Designing a minibinder against a pilus assembly protein

The target, a pilus assembly protein from Pseudomonadota: MKYLCRKLFTAASIAASLFAANAHASIVIAGTRVIFPANEREVTIKLTNDGQTPALVQTWIDKGDANTSPEKIDAPFTVTPSMFRVDPGNGQTLRLIYTKEPLAQDKETMFWLNVLEVPPKAENAEDASRLQLAFRTRIKVFFRPQNLPGKADEAPVQTKWQVVRDGKGYALKATNPTPYFVNLGSVTLRSGGKALDAGAGYIKPGDSALFPVQGLTAGAEPGAEVDYTSINDWGGGIKATQPVSSGKNTP

The starting design, a 63-residue minibinder: ENIIEAKSPKGNEIEIYLDDDDNPYYKVIVLHKKKGKRIEKTFKTKEEAMKFIEEELEKLAKQ

Modelled complex:
Amino acid sequence: MKYLCRKLFTAASIAASLFAANAHASIVIAGTRVIFPANEREVTIKLTNDGQTPALVQTWIDKGDANTSPEKIDAPFTVTPSMFRVDPGNGQTLRLIYTKEPLAQDKETMFWLNVLEVPPKAENAEDASRLQLAFRTRIKVFFRPQNLPGKADEAPVQTKWQVVRDGKGYALKATNPTPYFVNLGSVTLRSGGKALDAGAGYIKPGDSALFPVQGLTAGAEPGAEVDYTSINDWGGGIKATQPVSSGKNTP
Amino acid sequence: ENIIEAKSPKGNEIEIYLDDDDNPYYKVIVLHKKKGKRIEKTFKTKEEAMKFIEEELEKLAKQ
């Protein structure tokens, strides 16, 4: 075997190792959202390390601004533990604790749980020559007062839909008359034999949201409908179709 | 929402947002911190989105 061939083989193995470094987080949160009943003092969330190396994890709650530093956030919850290590194949249970700061009692309020997998500290020259990766997951937390009218799983079908002008194009305006958040994983306008993507999002209790419709340049045709998938408390998708509530007299 | 914060040995940084939250599509946003450059792409499958993310990380590793 020529000396040069062994050197080339070794270099290729090292390069393949670097490119094989995963772009996937090791920490997995059980569930895609958290329901916090207002009469509870705490709820629990399970994390697991599904990776092959130990992970250092930081957790906190934010109020909707993903870029605010954790130490500057004044949310009515504490997450414990806020910093910890999880070995491969092991888990950690988080306690999300309500601090009793007053929240609306006639509608849901939304927060976000953050889970940051912190990159390991470089300990040698080889480690220092690699990318440093940190993985952060944010999931919704719904603070739910007791005795709200109706049921959360009935809220999506109560949404009212209309097409409105939005800049140079058009959007679906969705109005949520309920005290629950309406969470929509997909929204599609069917108009004039076409299915036009309007994205995804959520609608605050008692409020409206705009879902810009891609490719809609002249408003909706008569008989237009909205197809949507709503997301329930367990992360399940529920498909529905509703007419666009339009009168020529609505703005 | 999933966020990858990546830093090269030379100190170049990107943030990658993967929005697969309740969506039938996978939106990837790449922010180049020092250049202020933003790239946005949407994919029909998670495999395609992850391949794009890995390619962007490989580019960063060479910078």
């Amino acid at each position: 075997m020529k000396y040069l061939c062994r050197k080339l083989f070794t270099a290729a193995s090292i390069a393949a190792s670097l490119f094989a470094a995963n772009a996937h987080a090791s920490i997995v949160i059980a569930g895609t959202r958290v329901i916090f009943p207002a009469n509870e003092r705490e709820v629990t969330i399970k994390l697991t390390n599904d990776g092959q190396t130990p992970a250092l994890v930081q957790t906190w709650i934010d109020k909707g601004d993903a870029n605010t530093s954790p130490e500057k956030i004044d949310a009515p919850f504490t997450v414990t533990p806020s910093m910890f290590r999880v070995d491969p194949g092991n888990g950690q249970t988080l306690r999300l604790i309500y601090t009793k700061e007053p929240l609306a009692q006639d509608k849901e309020t939304m927060f976000w749980l953050n889970v940051l997998e912190v990159p390991p500290k470089a300990e040698n020259a080889e480690d220092a020559s690699r990318l440093q990766l940190a993985f952060r997951t944010r999931i919704k937390v719904f603070f739910r007062p007791q005795n709200l009218p109706g049921k959360a799983d009935e809220a999506p079908v109560q949404t009212k839909w209309q097409v409105v002008r939005d800049g140079k194009g058009y959007a679906l305006k969705a109005t949520n008359p309920t005290p629950y958040f309406v969470n929509l994983g997909s929204v599609t306008l069917r108009s004039g034999g076409k299915a036009l993507d309007a994205g995804a999002g959520y609608i605050k209790p008692g409020d409206s949201a705009l879902f810009p419709v891609q490719g809609l340049t002249a408003g909706a045709e008569p008989g237009a409908e909205v197809d949507y998938t709503s997301i329930n408390d367990w992360g399940g998708g529920i498909k529905a179709t509703q007419p666009v509530s339009s009168g020529k007299n609505t703005p | 929402e999933n966020i990858i914060e990546a830093k090269s040995p030379k100190g170049n940084e990107i943030e990658i947002y993967l929005d697969d939250d309740d969506n039938p599509y996978y939106k990837v946003i790449v922010l180049h911190k020092k250049k202020g450059k933003r790239i946005e792409k949407t994919f029909k499958t998670k495999e395609e989105a992850m391949k794009f993310i890995e390619e962007e990380l490989e580019k960063l590793a060479k910078q």

The binder's first strand lay alongside a target strand, making backbone hydrogen bonds to target Gln132, Ala134, Arg136 and Arg138. Its helix rested against target Ala23, His24, Leu131 and Leu133, and one of its loops reached target Ser186 and Ile231.

All structures and changes in binding described here were computed, and none was checked by measurement. Each round made swaps in the baseline, the best design up to that point. Swapped residues always belong to the binder, and the partners they touch belong to the target.

Round 1 combined Asp22→Asn in the loop with Leu57→Gln in the helix. Asp22 had touched Ile231, and Leu57 had packed against Leu131 and Leu133. Predicted binding was far worse than the baseline's, and the pair was dropped. The complex could not be modelled reliably. Putting a polar amide against target leucines was a plausible cause, though the swaps were not separated.

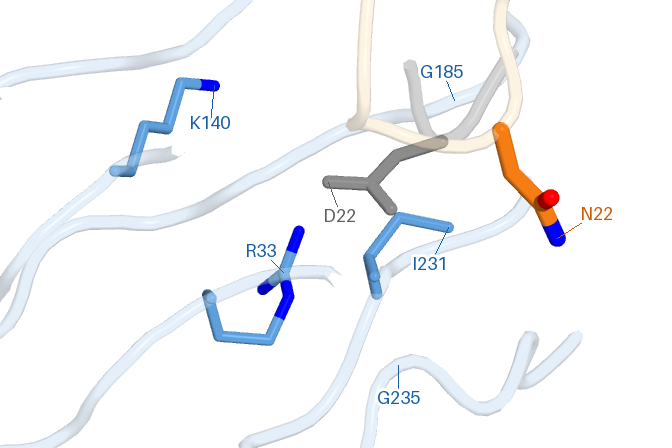
Asp22→Asn near target Gly185 and Ile231, with the old side chain gray, the new one orange and target residues blue. Throughout, dashed lines are the polar contacts of just the one model drawn; some don't hold up in repeat predictions, and the text doesn't count them.

Round 2 tried Glu1→Met on the first strand, where the glutamate had a backbone hydrogen bond and a salt bridge to Arg138. The variant was predicted to perform on par with the baseline, which stood. Methionine kept only the backbone bond. The salt bridge may have been dispensable, or offset by new contacts elsewhere, including one between binder Asp22 and target Lys140.

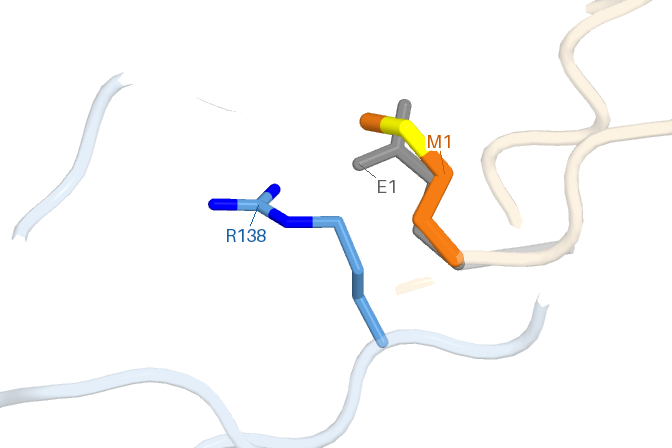
Glu1→Met beside target Arg138.

Round 3 paired Asn2→Gln with Pro24→Glu. The strand's Asn2 had hydrogen-bonded to Thr137, and the loop's Pro24 had rested on Ser186. Modelled binding moved upward, and this became the baseline. Gln2 lay against Thr137, while Glu24 kept the Ser186 contact and formed a salt bridge with Lys239. Binder Tyr25 also settled onto target Gly199. Complementary charge may have helped, but neither swap could be credited alone.

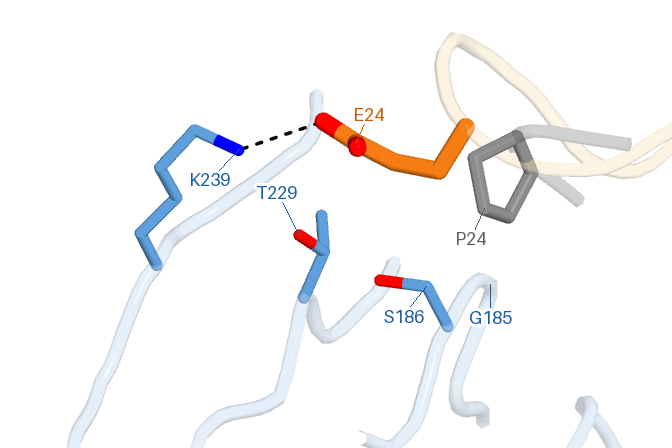
Pro24→Glu with target Ser186, Thr229 and Lys239.

Round 4 made Ser8→Asn and Asp22→Asn. Ser8, on the first strand, had only grazed Leu131, and Asp22 now only brushed Ile231 and Gly235. The pair was predicted to leave the binder better able to bind, and both were carried forward. Asn8 remained peripheral, but Asn22 packed against Gly185. Binder Asp21 gained a salt bridge to target Arg33, and binder Glu24 a hydrogen bond to target Thr229, suggesting a better-seated loop. This also cast suspicion on Leu57→Gln in round 1.

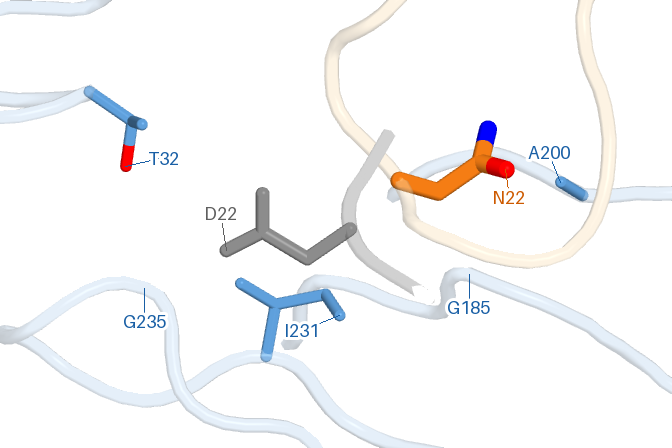
Asp22→Asn among target Gly185, Ile231 and Gly235.

Round 5 tested Leu57→Ile, where the helix leucine was packing against Ala23 and Leu131. The prediction was that it would bind no differently, so leucine stayed. Isoleucine touched Ala21 and Leu133 instead. This nonpolar patch apparently accepted either shape of aliphatic side chain.

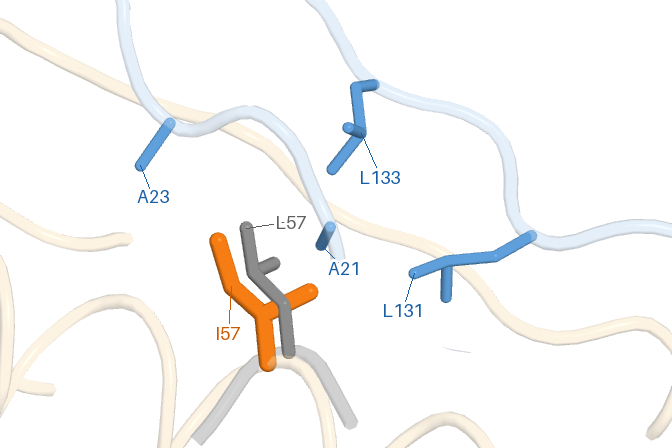
Leu57→Ile among target Ala21, Ala23, Leu131 and Leu133.

Round 6 joined Glu24→Asn to Glu58→Asp. Glu24 had hydrogen bonds to Ser186 and Thr229 and its salt bridge to Lys239, while the helix's Glu58 leaned on Phe19. Computed binding was equivalent, and the baseline was retained. Asn24 had no lasting contact, and Asp58 touched Ala20. Glu24's polar network thus seemed less important than it looked, perhaps because exposed polar groups are nearly as well satisfied by water.

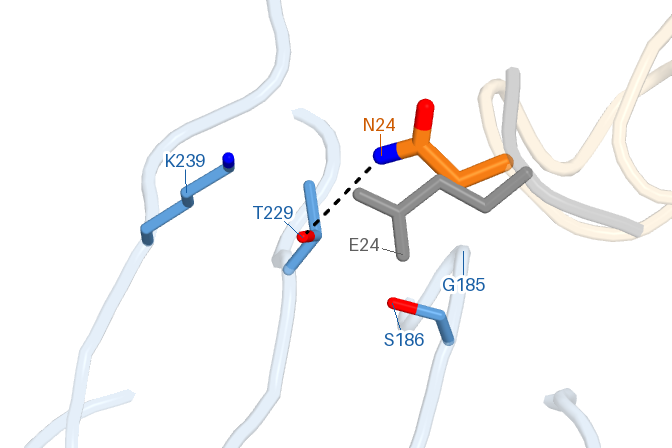
Glu24→Asn near target Ser186, Thr229 and Lys239.

Round 7 introduced Glu1→Lys and Leu60→Ile. Glu1 had paired with Arg138, and Leu60, in the helix, had packed against Leu131. In the model the variant performed worse than the baseline and was set aside. Lys1 kept the backbone bond without the salt bridge, and Ile60 still touched Leu131. Since neutral methionine had been tolerated, repulsion between lysine and arginine was a possible cause, as was a poorer fit for isoleucine.

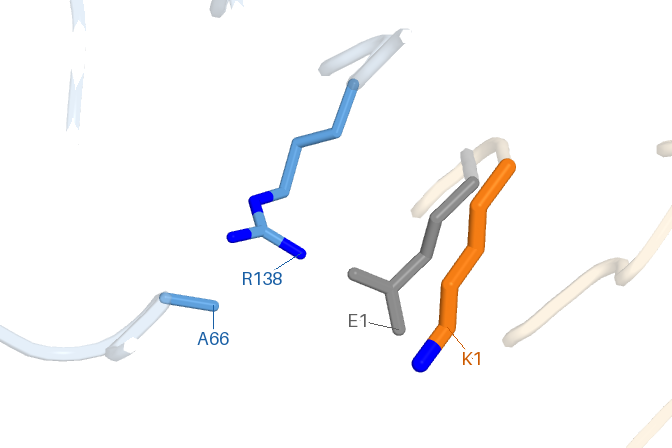
Glu1→Lys with target Ala66 and Arg138.

Round 8 coupled Tyr17→Leu with Leu60→Gln. Tyr17, on the second strand, had scarcely reached Asn67, while Leu60 lay on Leu131. Predicted binding moved sharply downward, and neither swap was kept. Leu17 made no stable contact, and Gln60 still lay on Leu131. A polar amide probably suited that greasy partner poorly, although removing the tyrosine might also have disturbed the binder's own fold.

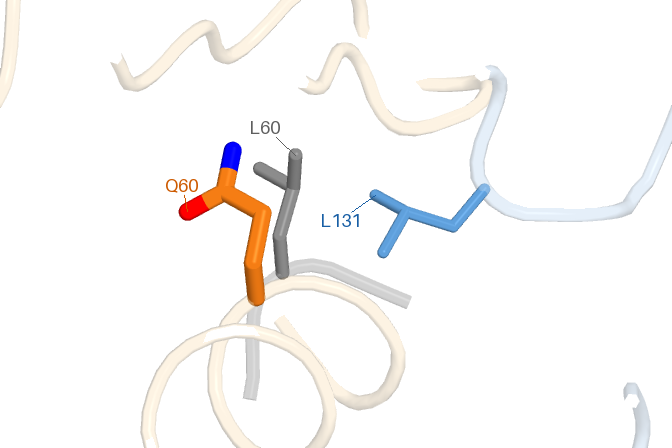
Leu60→Gln beside target Leu131.

Round 9 tried Glu5→Tyr, at a strand position that had offered just a backbone hydrogen bond to Ala134. The swap was expected to improve the binder's hold on the target, and it entered the baseline. Tyrosine preserved that bond, packed against Leu116, Ala134 and Arg136, and hydrogen-bonded to Arg136. Here the gain belonged to a single swap, probably because the ring covered nonpolar surface that glutamate had left unused while still offering a polar group.

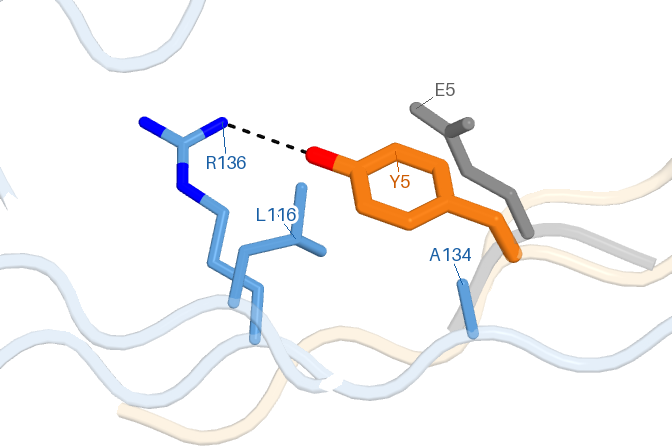
Glu5→Tyr with target Leu116, Ala134 and Arg136.

Round 10 combined Ile4→Tyr with Glu58→Phe. Ile4 had packed against Ala23 and Phe135, and Glu58 against Phe19. The model indicated that this design would likely bind worse, so it was discarded. Tyr4 kept Phe135 but lost Ala23, Phe58 found no consistent partner, and binder Pro9 left target Ser129. Tyrosine may have been too bulky for the space, though either swap could have contributed.

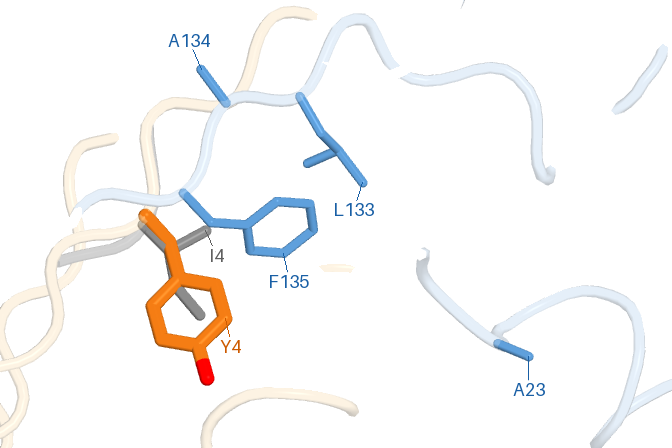
Ile4→Tyr among target Ala23, Leu133 and Phe135.

Round 11 made Gln2→Val, where glutamine by now only skimmed Arg136 and Thr137. Predicted binding matched the baseline's, and glutamine remained. Valine touched the same residues just as lightly, suggesting that this side chain contributed little.

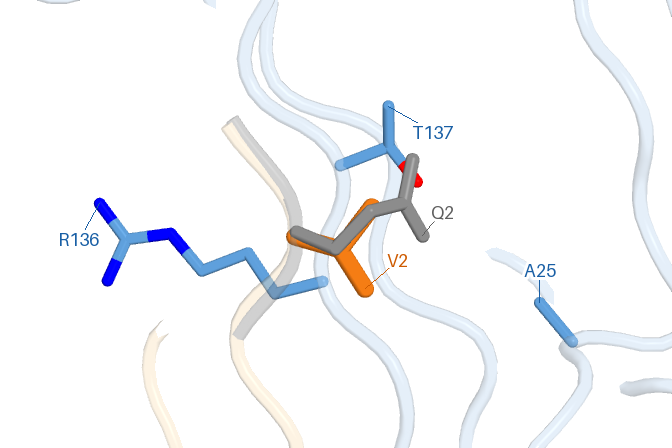
Gln2→Val near target Arg136 and Thr137.

Round 12 changed strand neighbors with Tyr5→Ile and Ala6→Tyr. Tyr5 had engaged Leu116, Ala134 and Arg136, whereas Ala6 had hardly touched Gln132 and Leu133. The variant was predicted to perform far worse and was not adopted. Ile5 retained only the backbone bond. Tyr6 packed against Leu131 and Leu133, but binder Lys7 lost its backbone bond to target Gln132, and binder Pro9 and Leu60 lost their packing. The new ring may have wedged the partners apart, compounding the loss of Tyr5.

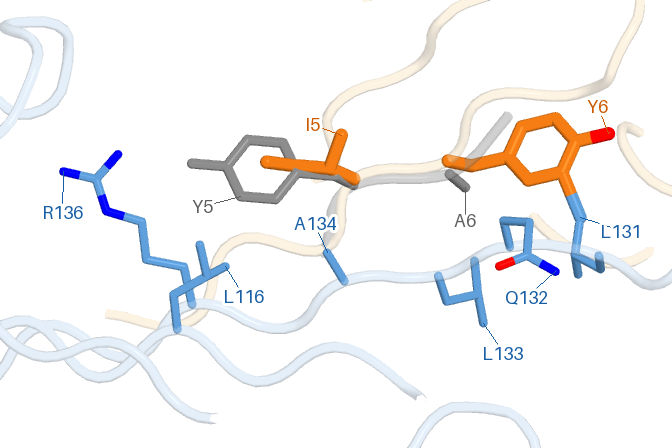
Tyr5→Ile and Ala6→Tyr along target Leu131, Leu133, Ala134 and Arg136.

Round 13 paired Asn8→Thr with Glu24→Lys. Asn8 had been at the fringe of Leu131, and Glu24 had bonded to Ser186, Thr229 and Lys239. Modelled binding moved downward, leaving the baseline in place. Thr8 packed against Leu131, while Lys24 touched Ser186 and hydrogen-bonded to Thr188. Neutral asparagine had been tolerated at position 24, so a positive charge near target Lys239 was a likelier problem than the missing salt bridge, though Thr8 could not be excluded.

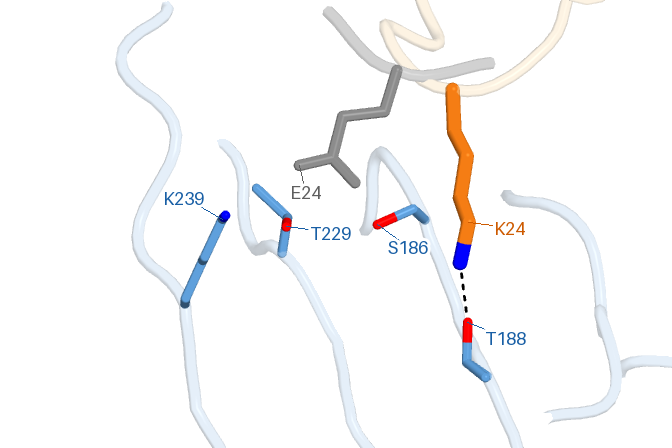
Glu24→Lys with target Ser186, Thr188 and Lys239.

Round 14 tested Ala6→Gln and Leu60→Met. Ala6 had sat just within reach of Gln132 and Leu133, and Leu60 against Leu131. The pair was predicted to leave the binder far less able to bind, and was dropped. No trustworthy arrangement of the complex emerged, so contacts offered no explanation. As in round 12, enlarging position 6 may have caused crowding, but the methionine remained a suspect too.

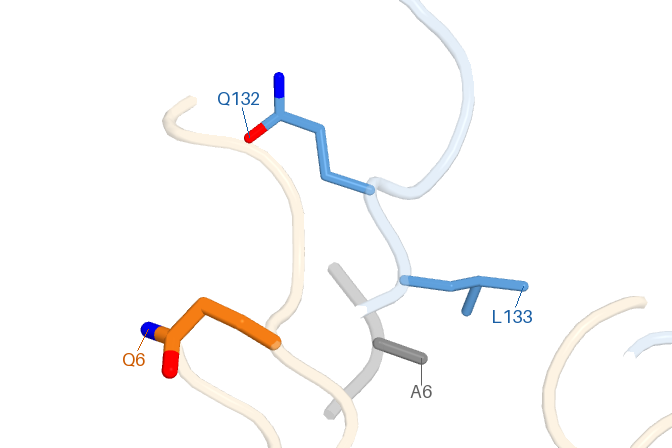
Ala6→Gln beside target Gln132 and Leu133.

Round 15 brought together Tyr25→Phe and Glu58→Asp. The loop's Tyr25 had hydrogen-bonded to Asp197 and packed against it and Gly199, while Glu58 touched Phe19. Binding was expected to be no different, and the baseline held. Phe25 lay on Gly199 and Ala200, and Asp58 grazed Leu18. The tyrosine's hydrogen bond appeared dispensable.

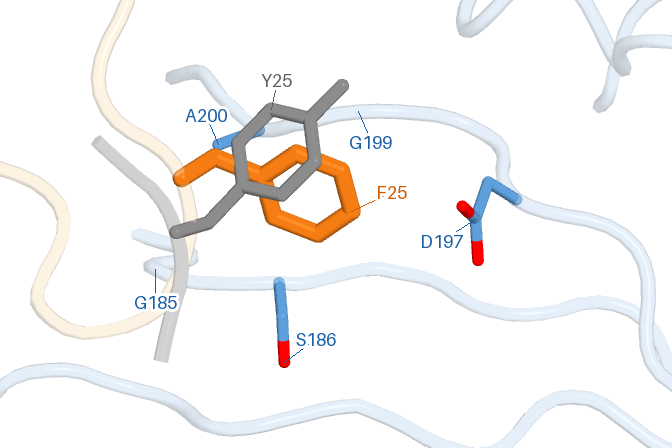
Tyr25→Phe near target Asp197, Gly199 and Ala200.

Round 16 made Glu58→Asp and Lys62→Phe toward the end of the helix. Glu58 had rested on Phe19, and Lys62 had no regular partner. The computed result was equivalent to the baseline, so neither was retained. Asp58 hydrogen-bonded to the backbone of Ala21, and Phe62 took over the Phe19 contact, possibly trading one peripheral interaction for another.

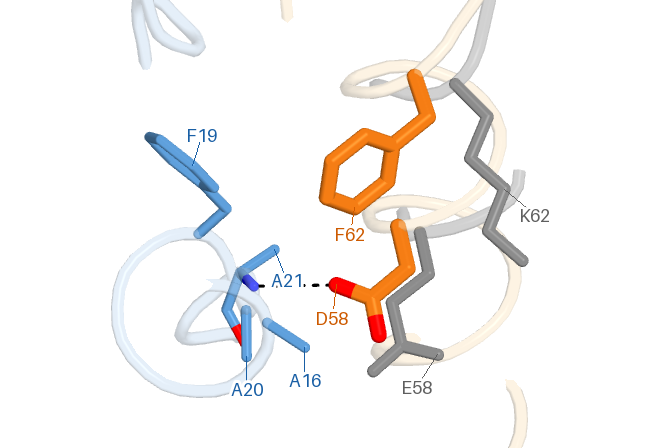
Glu58→Asp and Lys62→Phe near target Phe19 and Ala21.

Round 17 combined the helix swaps Met50→Leu and Leu57→His. Met50 had packed against Ala23 and His24, and Leu57 against Ala21, Ala23 and Leu131. Predicted performance fell below the baseline's, and the variant was set aside. Leu50 kept the same partners, while His57 touched Leu131 and Leu133 and hydrogen-bonded to the backbone of target Asn22. A polar ring in this nonpolar patch seemed the likelier cause, consistent with round 1, though it was not tested alone.

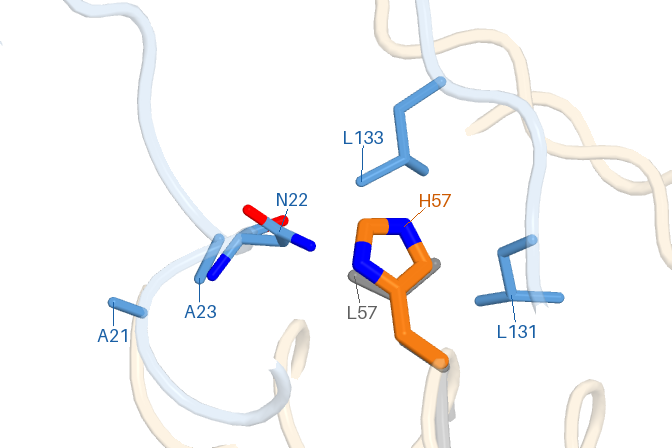
Leu57→His with target Asn22, Leu131 and Leu133.

Round 18 tried Asp21→Glu and Tyr25→Ser in the loop. Asp21 had formed salt bridges with Arg33 and Lys140, and Tyr25 had contacted Asp197 and Gly199. Modelled binding moved neither up nor down, and the baseline stayed. Glu21 preserved the salt bridges, while Ser25 lost touch with the target. Either acid apparently served at position 21, and the ring at 25 seemed optional.

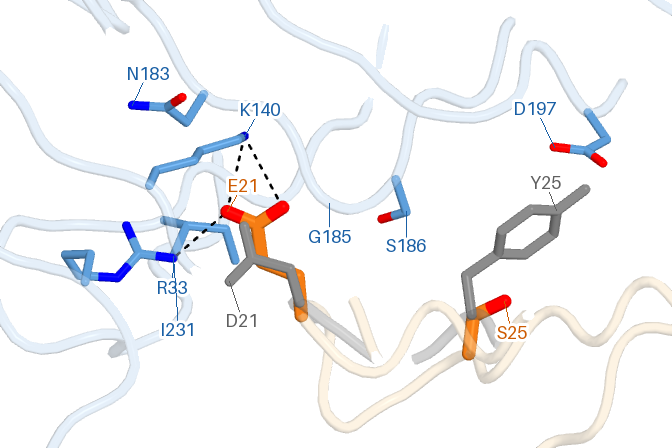
Asp21→Glu and Tyr25→Ser with target Arg33, Lys140 and Asp197.

The best design overall came from round 9 and carried Asn2→Gln, Glu5→Tyr, Ser8→Asn, Asp22→Asn and Pro24→Glu. It was predicted to bind far better than the starting design, with a confidently modelled interface.

Its sequence: EQIIYAKNPKGNEIEIYLDDDNNEYYKVIVLHKKKGKRIEKTFKTKEEAMKFIEEELEKLAKQ

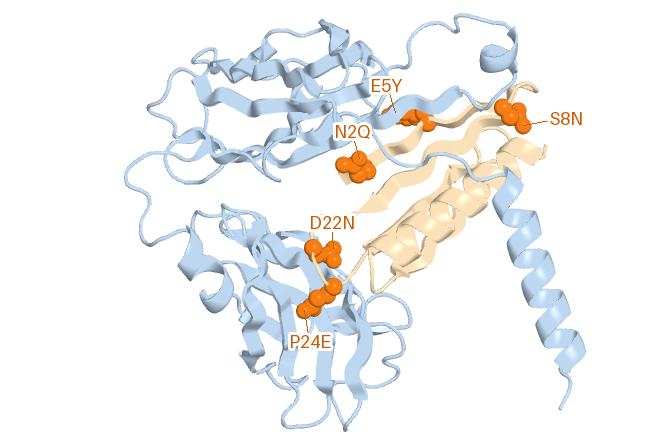
The final complex, with the target pale blue, the binder pale orange and side chains that differ from the start as orange spheres.

For this target, the predictions favored a binder strand paired with target Gln132 through Arg138, backed by a nonpolar helix face. The clearest side-chain preference was tyrosine at binder position 5, covering target Leu116, Ala134 and Arg136. Support elsewhere came mostly from paired swaps and was less certain. It pointed to isoleucine at 4 against target Phe135, a small alanine at 6, and leucine or isoleucine at 57 and leucine at 60 around target Leu131.

In the binder's loop, the predictions favored asparagine at 22, introduced with Asn8, and accepted either acid at 21, facing target Arg33 and Lys140. Binder positions 2, 25, 58 and 62 tolerated some variety. They argued against bulk at 4 and 6, polar side chains at 57 and 60, and positive charges at 1 and 24, beside target Arg138 and Lys239.